Side-chain replacements in a minibinder against a DUF6673 domain-containing protein

Target, a DUF6673 domain-containing protein: MFIWNKEKYPFSILDADTMDKFNAEFVKMLGSLADYEKENSVDGKIYGKGIKEECKIIDAFFNEVLGEGVAEKMFGETYNLADRTSAVKKIYNLTERQLQEEKAKIKEIAKMATGDDKK

Starting binder: SSALFLARLAFILELAIKFRRRLRREREEGEGSDEGLEIREGKLEIVEEIEEEVIEYYREVRRRERRQ

Predicted structure:
Amino acid sequence: MFIWNKEKYPFSILDADTMDKFNAEFVKMLGSLADYEKENSVDGKIYGKGIKEECKIIDAFFNEVLGEGVAEKMFGETYNLADRTSAVKKIYNLTERQLQEEKAKIKEIAKMATGDDKK
Amino acid sequence: SSALFLARLAFILELAIKFRRRLRREREEGEGSDEGLEIREGKLEIVEEIEEEVIEYYREVRRRERRQ
Repeated sequence: MFIWNKEKYPFSILDADTMDKFNAEFVKMLGSLADYEKENSVDGKIYGKGIKEECKIIDAFFNEVLGEGVAEKMFGETYNLADRTSAVKKIYNLTERQLQEEKAKIKEIAKMATGDDKK
Repeated sequence: SSALFLARLAFILELAIKFRRRLRREREEGEGSDEGLEIREGKLEIVEEIEEEVIEYYREVRRRERRQ
């Protein structure tokens, strides 16, 4: 469950299709952001247009991962890059927490099975 | 300004490093099928290229600022 501005979006990195989609789209987003900065790096002075383009790249990521129309629901009709940057960091941290929680469950089961394995 | 540009590069770099570390950890732990490992190896190569490219751009901008 991904939460943004008190709205809940179904999300589990432990679902195989979700994991594959997230990994593919995350790499695509990073590459697109890097390519955009590279192509517009002369003097580094593309503020308004550059902000909108990076917002669109991030919106595409959320729409692909969480579903059609989600970026509009999350961010509205604004081009706030800081909000989008925070959302990307938040969903990435959620994937880390879900993976860590699953590893912790596996370790707890392994502790129980240590006695069973001796049988 | 260069500050905005450096901030965006730093953001991209932070995520690329974190994701690279996740993919390397998964490879070293031998998780998943041979097919899954091959797919992750392809993504790992891409992420490593992004990281290296962004580091070089970041360093280049920093060098220009020091010269001015």

All structures and outcomes below came from computed predictions, and no affinity was measured.

Step 1 made the replacements S2L and R22M, and the predicted interface was far worse than that of the starting binder. R22, on the binder's first helix, had lain against target Y92 and L99, hydrogen-bonded to T95 and formed a salt bridge with E96, while S2 only grazed target G44. Methionine cannot supply arginine's polar contacts, a plausible cause, but the variant could not be placed reliably on the target. The starting binder remained the incumbent.

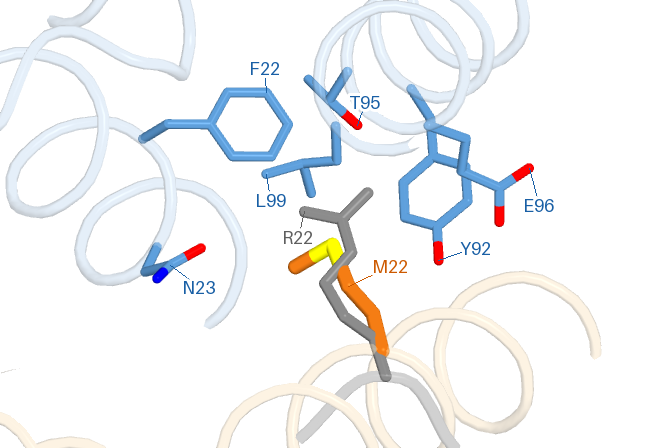
R22M beside target Y92, T95, E96 and L99, with the old side chain gray, the new one orange and target residues blue. Here and below, any dashes link polar atoms that lie close in one sampled model; some don't hold up in repeat predictions, and the text doesn't count them.

Step 2 combined R8H, K18M and R22W, and the binder was predicted to attach far less firmly. R8 had paired with target E54, touched L81 and hydrogen-bonded to T85, and K18 had met target Y92 through packing and a backbone hydrogen bond. No dependable bound structure emerged. Removing three positive side chains from the first helix, two of them in salt bridges, probably cost too much, though their shares could not be separated.

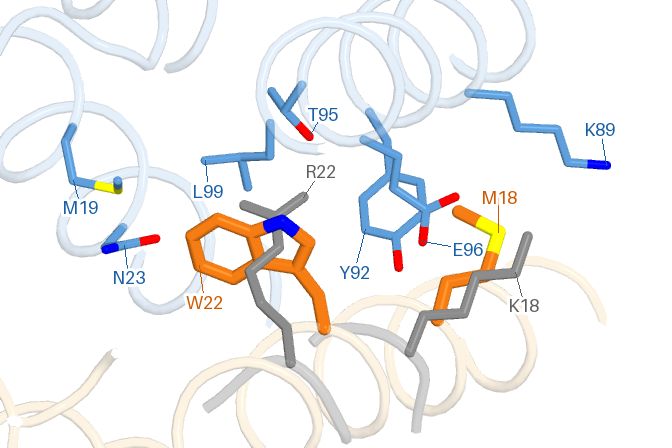
R22W and K18M near target K89, Y92, T95, E96 and L99.

In step 3, I39R and Y57L shifted predicted binding favorably. On the second helix, I39 had made no lasting contact, whereas the long, positive R39 reached target D20 in a salt bridge. L57 rested against target K38 as the tyrosine had, and binder L15 gained contact with target Y92. The new charge pair may have helped, but neither replacement was tested alone. Both were carried forward.

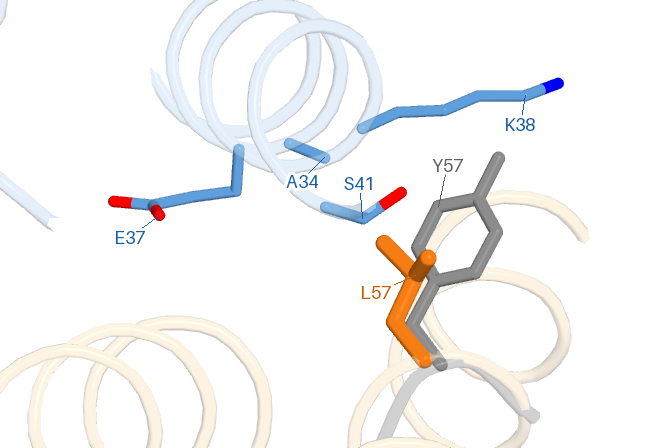
Y57L with target A34, E37, K38 and S41.

Step 4 applied L15M, K43H and E52R, which yielded a tighter binder in the model. In the middle of the first helix, M15 kept leucine's contacts with target F26 and L30 and exchanged Y92 for K89. H43 covered target N23, A24 and V27 as lysine had, and position 52 stayed off the interface. Binder R8 traded its hydrogen bond to target T85 for a salt bridge with E37, and R22 gained a hydrogen bond to target Y92. Flexible methionine may have fitted the hydrophobic patch better, although the gain belonged to the set. All three entered the incumbent.

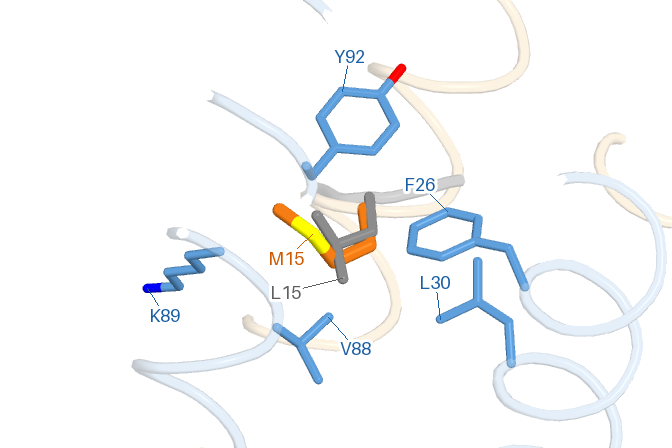
L15M among target F26, L30, V88, K89 and Y92.

Step 5 tried F19Y, R22M and I46M, and the computed interface was worse than the incumbent's. Y19 kept the ring's packing and hydrogen-bonded to target N23, but lacked the backbone hydrogen bond to Y92. M46 still touched target V27. M22 retained only target L99, giving up hydrogen bonds to Y92 and T95, which seemed the likeliest cost. The set was dropped.

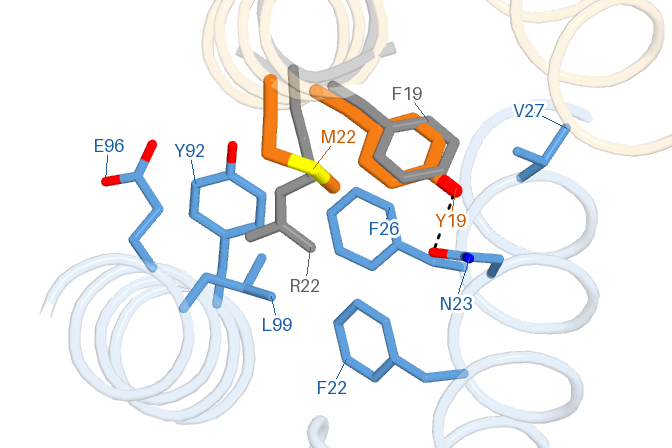
F19Y and R22M with target N23, F26, V27, Y92 and L99.

Carrying F11Y, E14P and R64T in step 6, the binder was expected to hold far less firmly. F11 had lain across target T85, V88 and K89, but Y11 reached only T85. P14 lost glutamate's salt bridge to target K89, and position 64 made no steady contact either way. Proline lacks the backbone NH that a helix needs, so distortion of the first helix could explain why binder L9, I12 and M15 also lost contacts. The added hydroxyl at 11 may have contributed too.

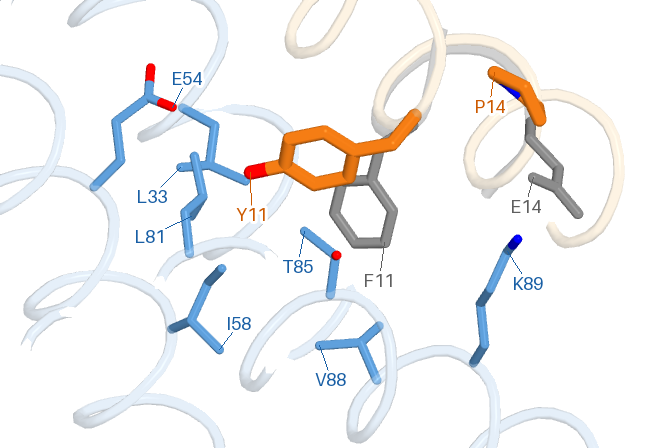
F11Y and E14P near target L81, T85, V88 and K89.

In step 7, R22M and V54A moved predicted binding unfavorably. M22 merely brushed target N23 and Y92, where arginine had provided both packing and hydrogen bonds. V54 had only skimmed target A34, so shortening it removed little from the interface. This pointed to R22 as the more important loss, without excluding an effect of A54 on the binder's own fold.

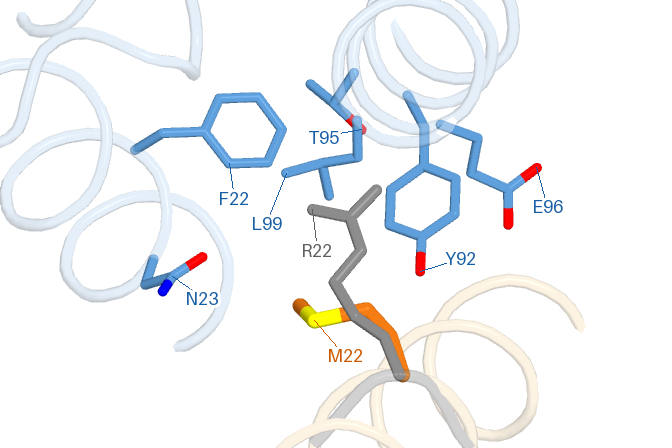
R22M with target N23, Y92, T95, E96 and L99.

Step 8 introduced S1N, R22F and E29L, giving a binder modelled as looser. F22 packed broadly against target I13, Y92, T95, E96 and L99, but its ring could not replace arginine's hydrogen bonds, and binder F19 lost its hold on target Y92. L29 exchanged a salt bridge with target K103 for packing against L99 and K103. Position 1 stayed free. Added nonpolar contact apparently did not repay the polar losses, and the incumbent stood.

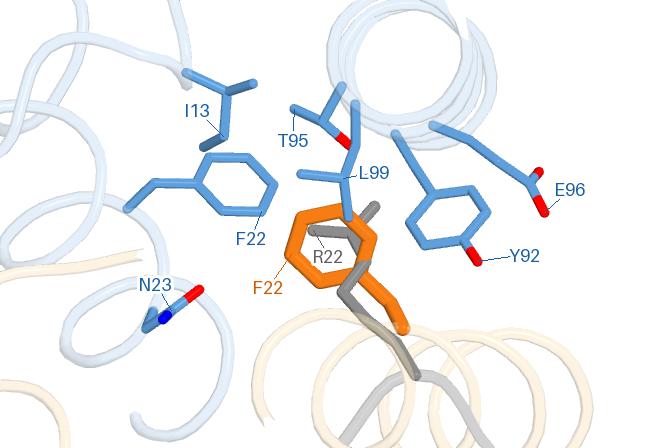
R22F among target I13, Y92, T95, E96 and L99.

Step 9 made V61T and R64E, and the predicted interface was about equal to the incumbent's. Neither position, late in the second helix, held a steady contact with the target before or after, which probably explained why even a charge reversal was tolerated. Binder R8 switched from target E37 back to T85 at no evident cost. The replacements were not kept.

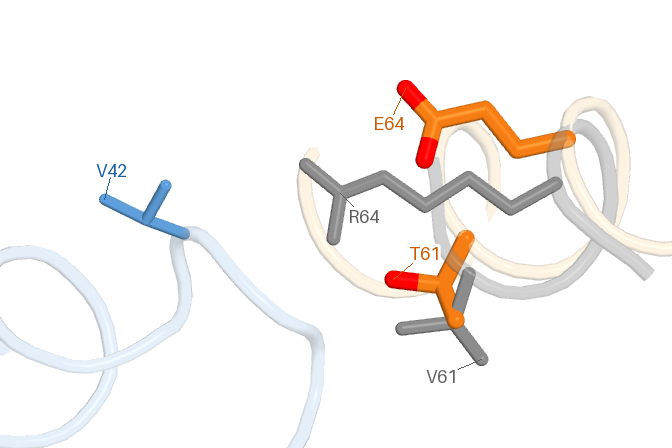
R64E and V61T with target V42.

With F5V and M15W in step 10, the binder was predicted to attach less firmly. V5 kept target S41 but left E37 for G44 and K45. W15 retained methionine's partners and added target Y92, yet binder F11 and E14 both lost target K89. The bulky indole may have crowded that lysine away from them, although losing the ring at position 5 could also have mattered.

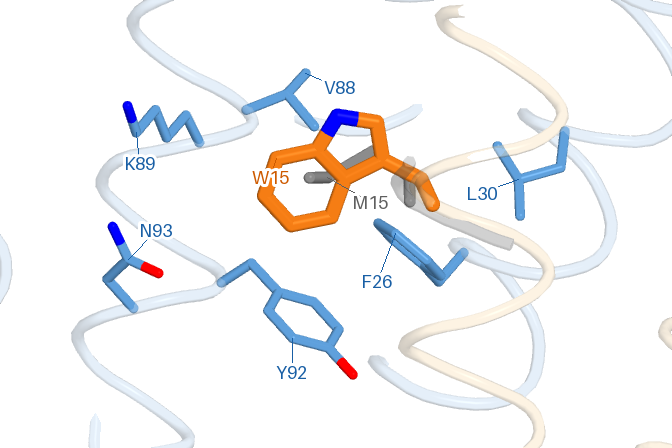
M15W among target F26, L30, K89 and Y92.

Step 11 placed R22V, E29D and I46V in the incumbent, and predicted binding fell sharply. Each replacement shortened a side chain. V22 scarcely reached target Y92, E96 and L99, and D29 kept its charge but lost the salt bridge to target K103. V46 still met target V27. Binder F19 also lost its backbone hydrogen bond to target Y92. The far end of the first helix seemed to need reach as well as suitable charge.

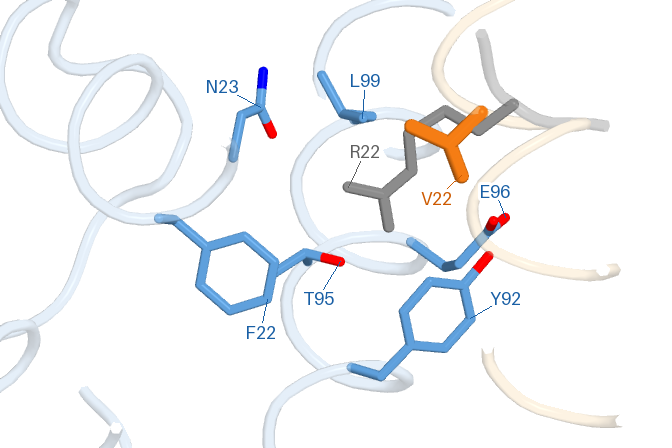
R22V beside target Y92, T95, E96 and L99.

In step 12, M15I and I50Y yielded a looser predicted binder. Branched I15 held target F26 and L30 but no longer reached K89. Y50 left target L30, lying instead along G31, A34 and D35 and hydrogen-bonding to D35. Binder R22 lost its hydrogen bond to target Y92, and L57 lost target K38. Either new shape may have altered how the helices sat, and neither was retained.

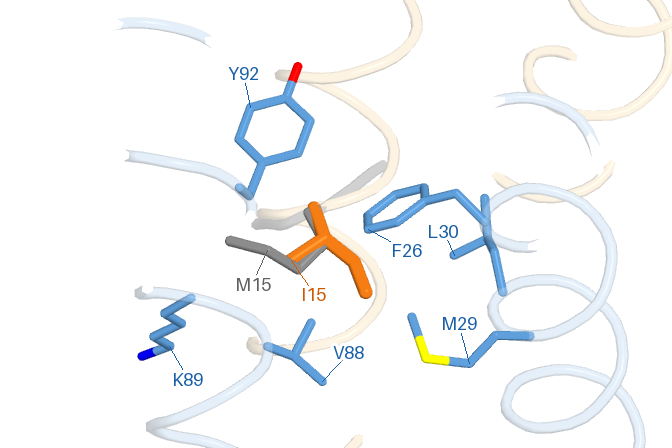
M15I with target F26, L30, K89 and Y92.

Step 13 tried I12K, E14D and F19L, and the computed interface was far worse than the incumbent's. I12 had rested on nonpolar target L33 and A34. K12 lost A34 and formed salt bridges with target E37 and E54, while binder R8 lost target E37. D14 fell short of target K89, and L19 kept target Y92 but shed N23, F26 and V27. A charge in a hydrophobic site and the missing aromatic ring were both plausible causes.

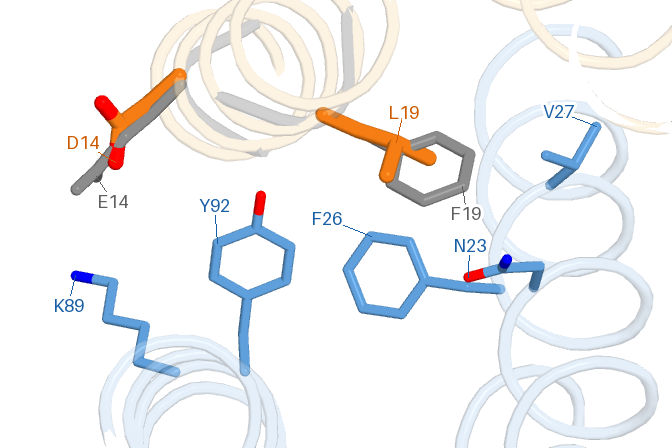
F19L and E14D near target N23, F26, V27, K89 and Y92.

Carrying E14D and E53G in step 14, the binder was expected to attach about as firmly as the incumbent, which stayed. D14 again lost the salt bridge to target K89, while G53 removed a negative charge close to target D35. Either both effects were small or they cancelled. In hindsight, this suggested that I12K or F19L had mattered more than E14D in step 13.

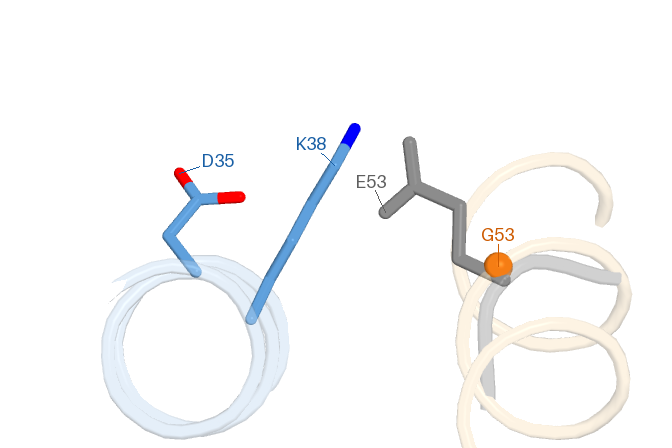
E53G beside target D35 and K38.

In step 15, S1G, F19W and E26D shifted modelled binding very unfavorably. W19 gained target F22 but lost V27 and the backbone hydrogen bond to Y92, and binder R22 also lost its hydrogen bond to that tyrosine. G1 only grazed the target, and D26 gave up a marginal contact with target L99. The larger ring at 19 was therefore the main suspect, perhaps because it disturbed the arrangement around target Y92.

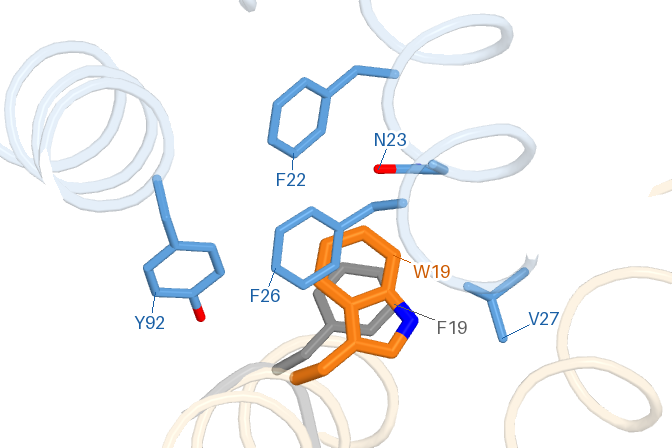
F19W among target F22, N23, F26, V27 and Y92.

Step 16 applied R39V, E53D and R64E, yielding a binder predicted to be roughly equivalent to the incumbent. V39 lost the salt bridge to target D20, while D53 formed one with target K38 in place of glutamate's unfavorable approach to D35. Position 64 remained out of contact. One charge pair may have offset the other, or the R39 bridge may have counted for little. The set was not adopted.

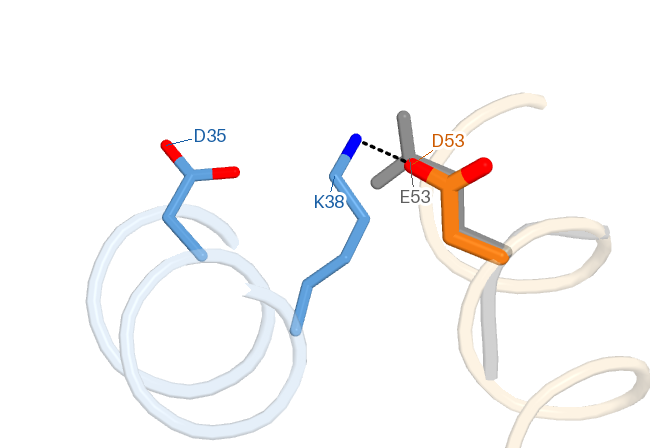
E53D beside target D35 and K38.

The best design was the incumbent from step 4, carrying L15M, I39R, K43H, E52R and Y57L. Its interface was modelled with confidence and was predicted to be far better than the starting binder's.

Final binder: SSALFLARLAFILEMAIKFRRRLRREREEGEGSDEGLERREGHLEIVEEIEREVIELYREVRRRERRQ

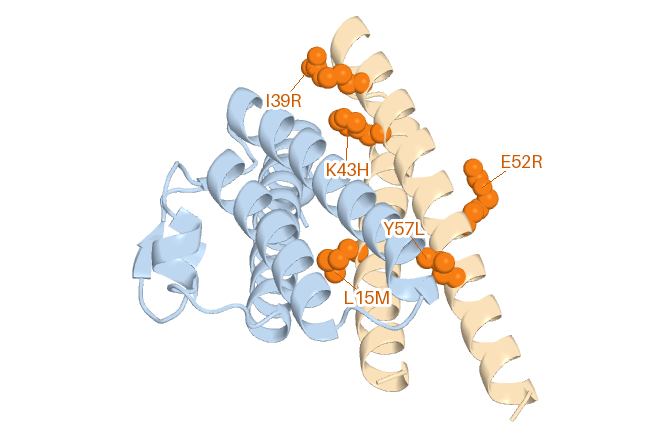
The final complex, with the target pale blue, the binder pale orange and the side chains that differ from the start as orange spheres.

The predictions favored a first helix with a hydrophobic face: F11 against target T85, V88 and K89, I12 against L33 and A34, flexible M15 against F26 and L30, and phenylalanine at 19 between F26, V27 and Y92. Long charged side chains flanked that face, with binder R8 at target E37 and E54, R22 at Y92 and T95, and E29 at K103. The second helix added H43, I46 and I50 along the target stretch from N23 to G31. Binder positions 61 and 64 tolerated change, as did the salt bridges from 14 and 39 when E53 was replaced alongside.

The predictions disfavored every variant lacking R22 or F19, as well as sets that put proline in the first helix, a charge at 12, tryptophan or isoleucine at 15, or a shorter side chain at 29. Because replacements always came in groups, these preferences remained inferences. Overall, the models favored closely fitted nonpolar side chains in the center and long polar ones at the edges, with the hydrogen bonds around target Y92 left intact.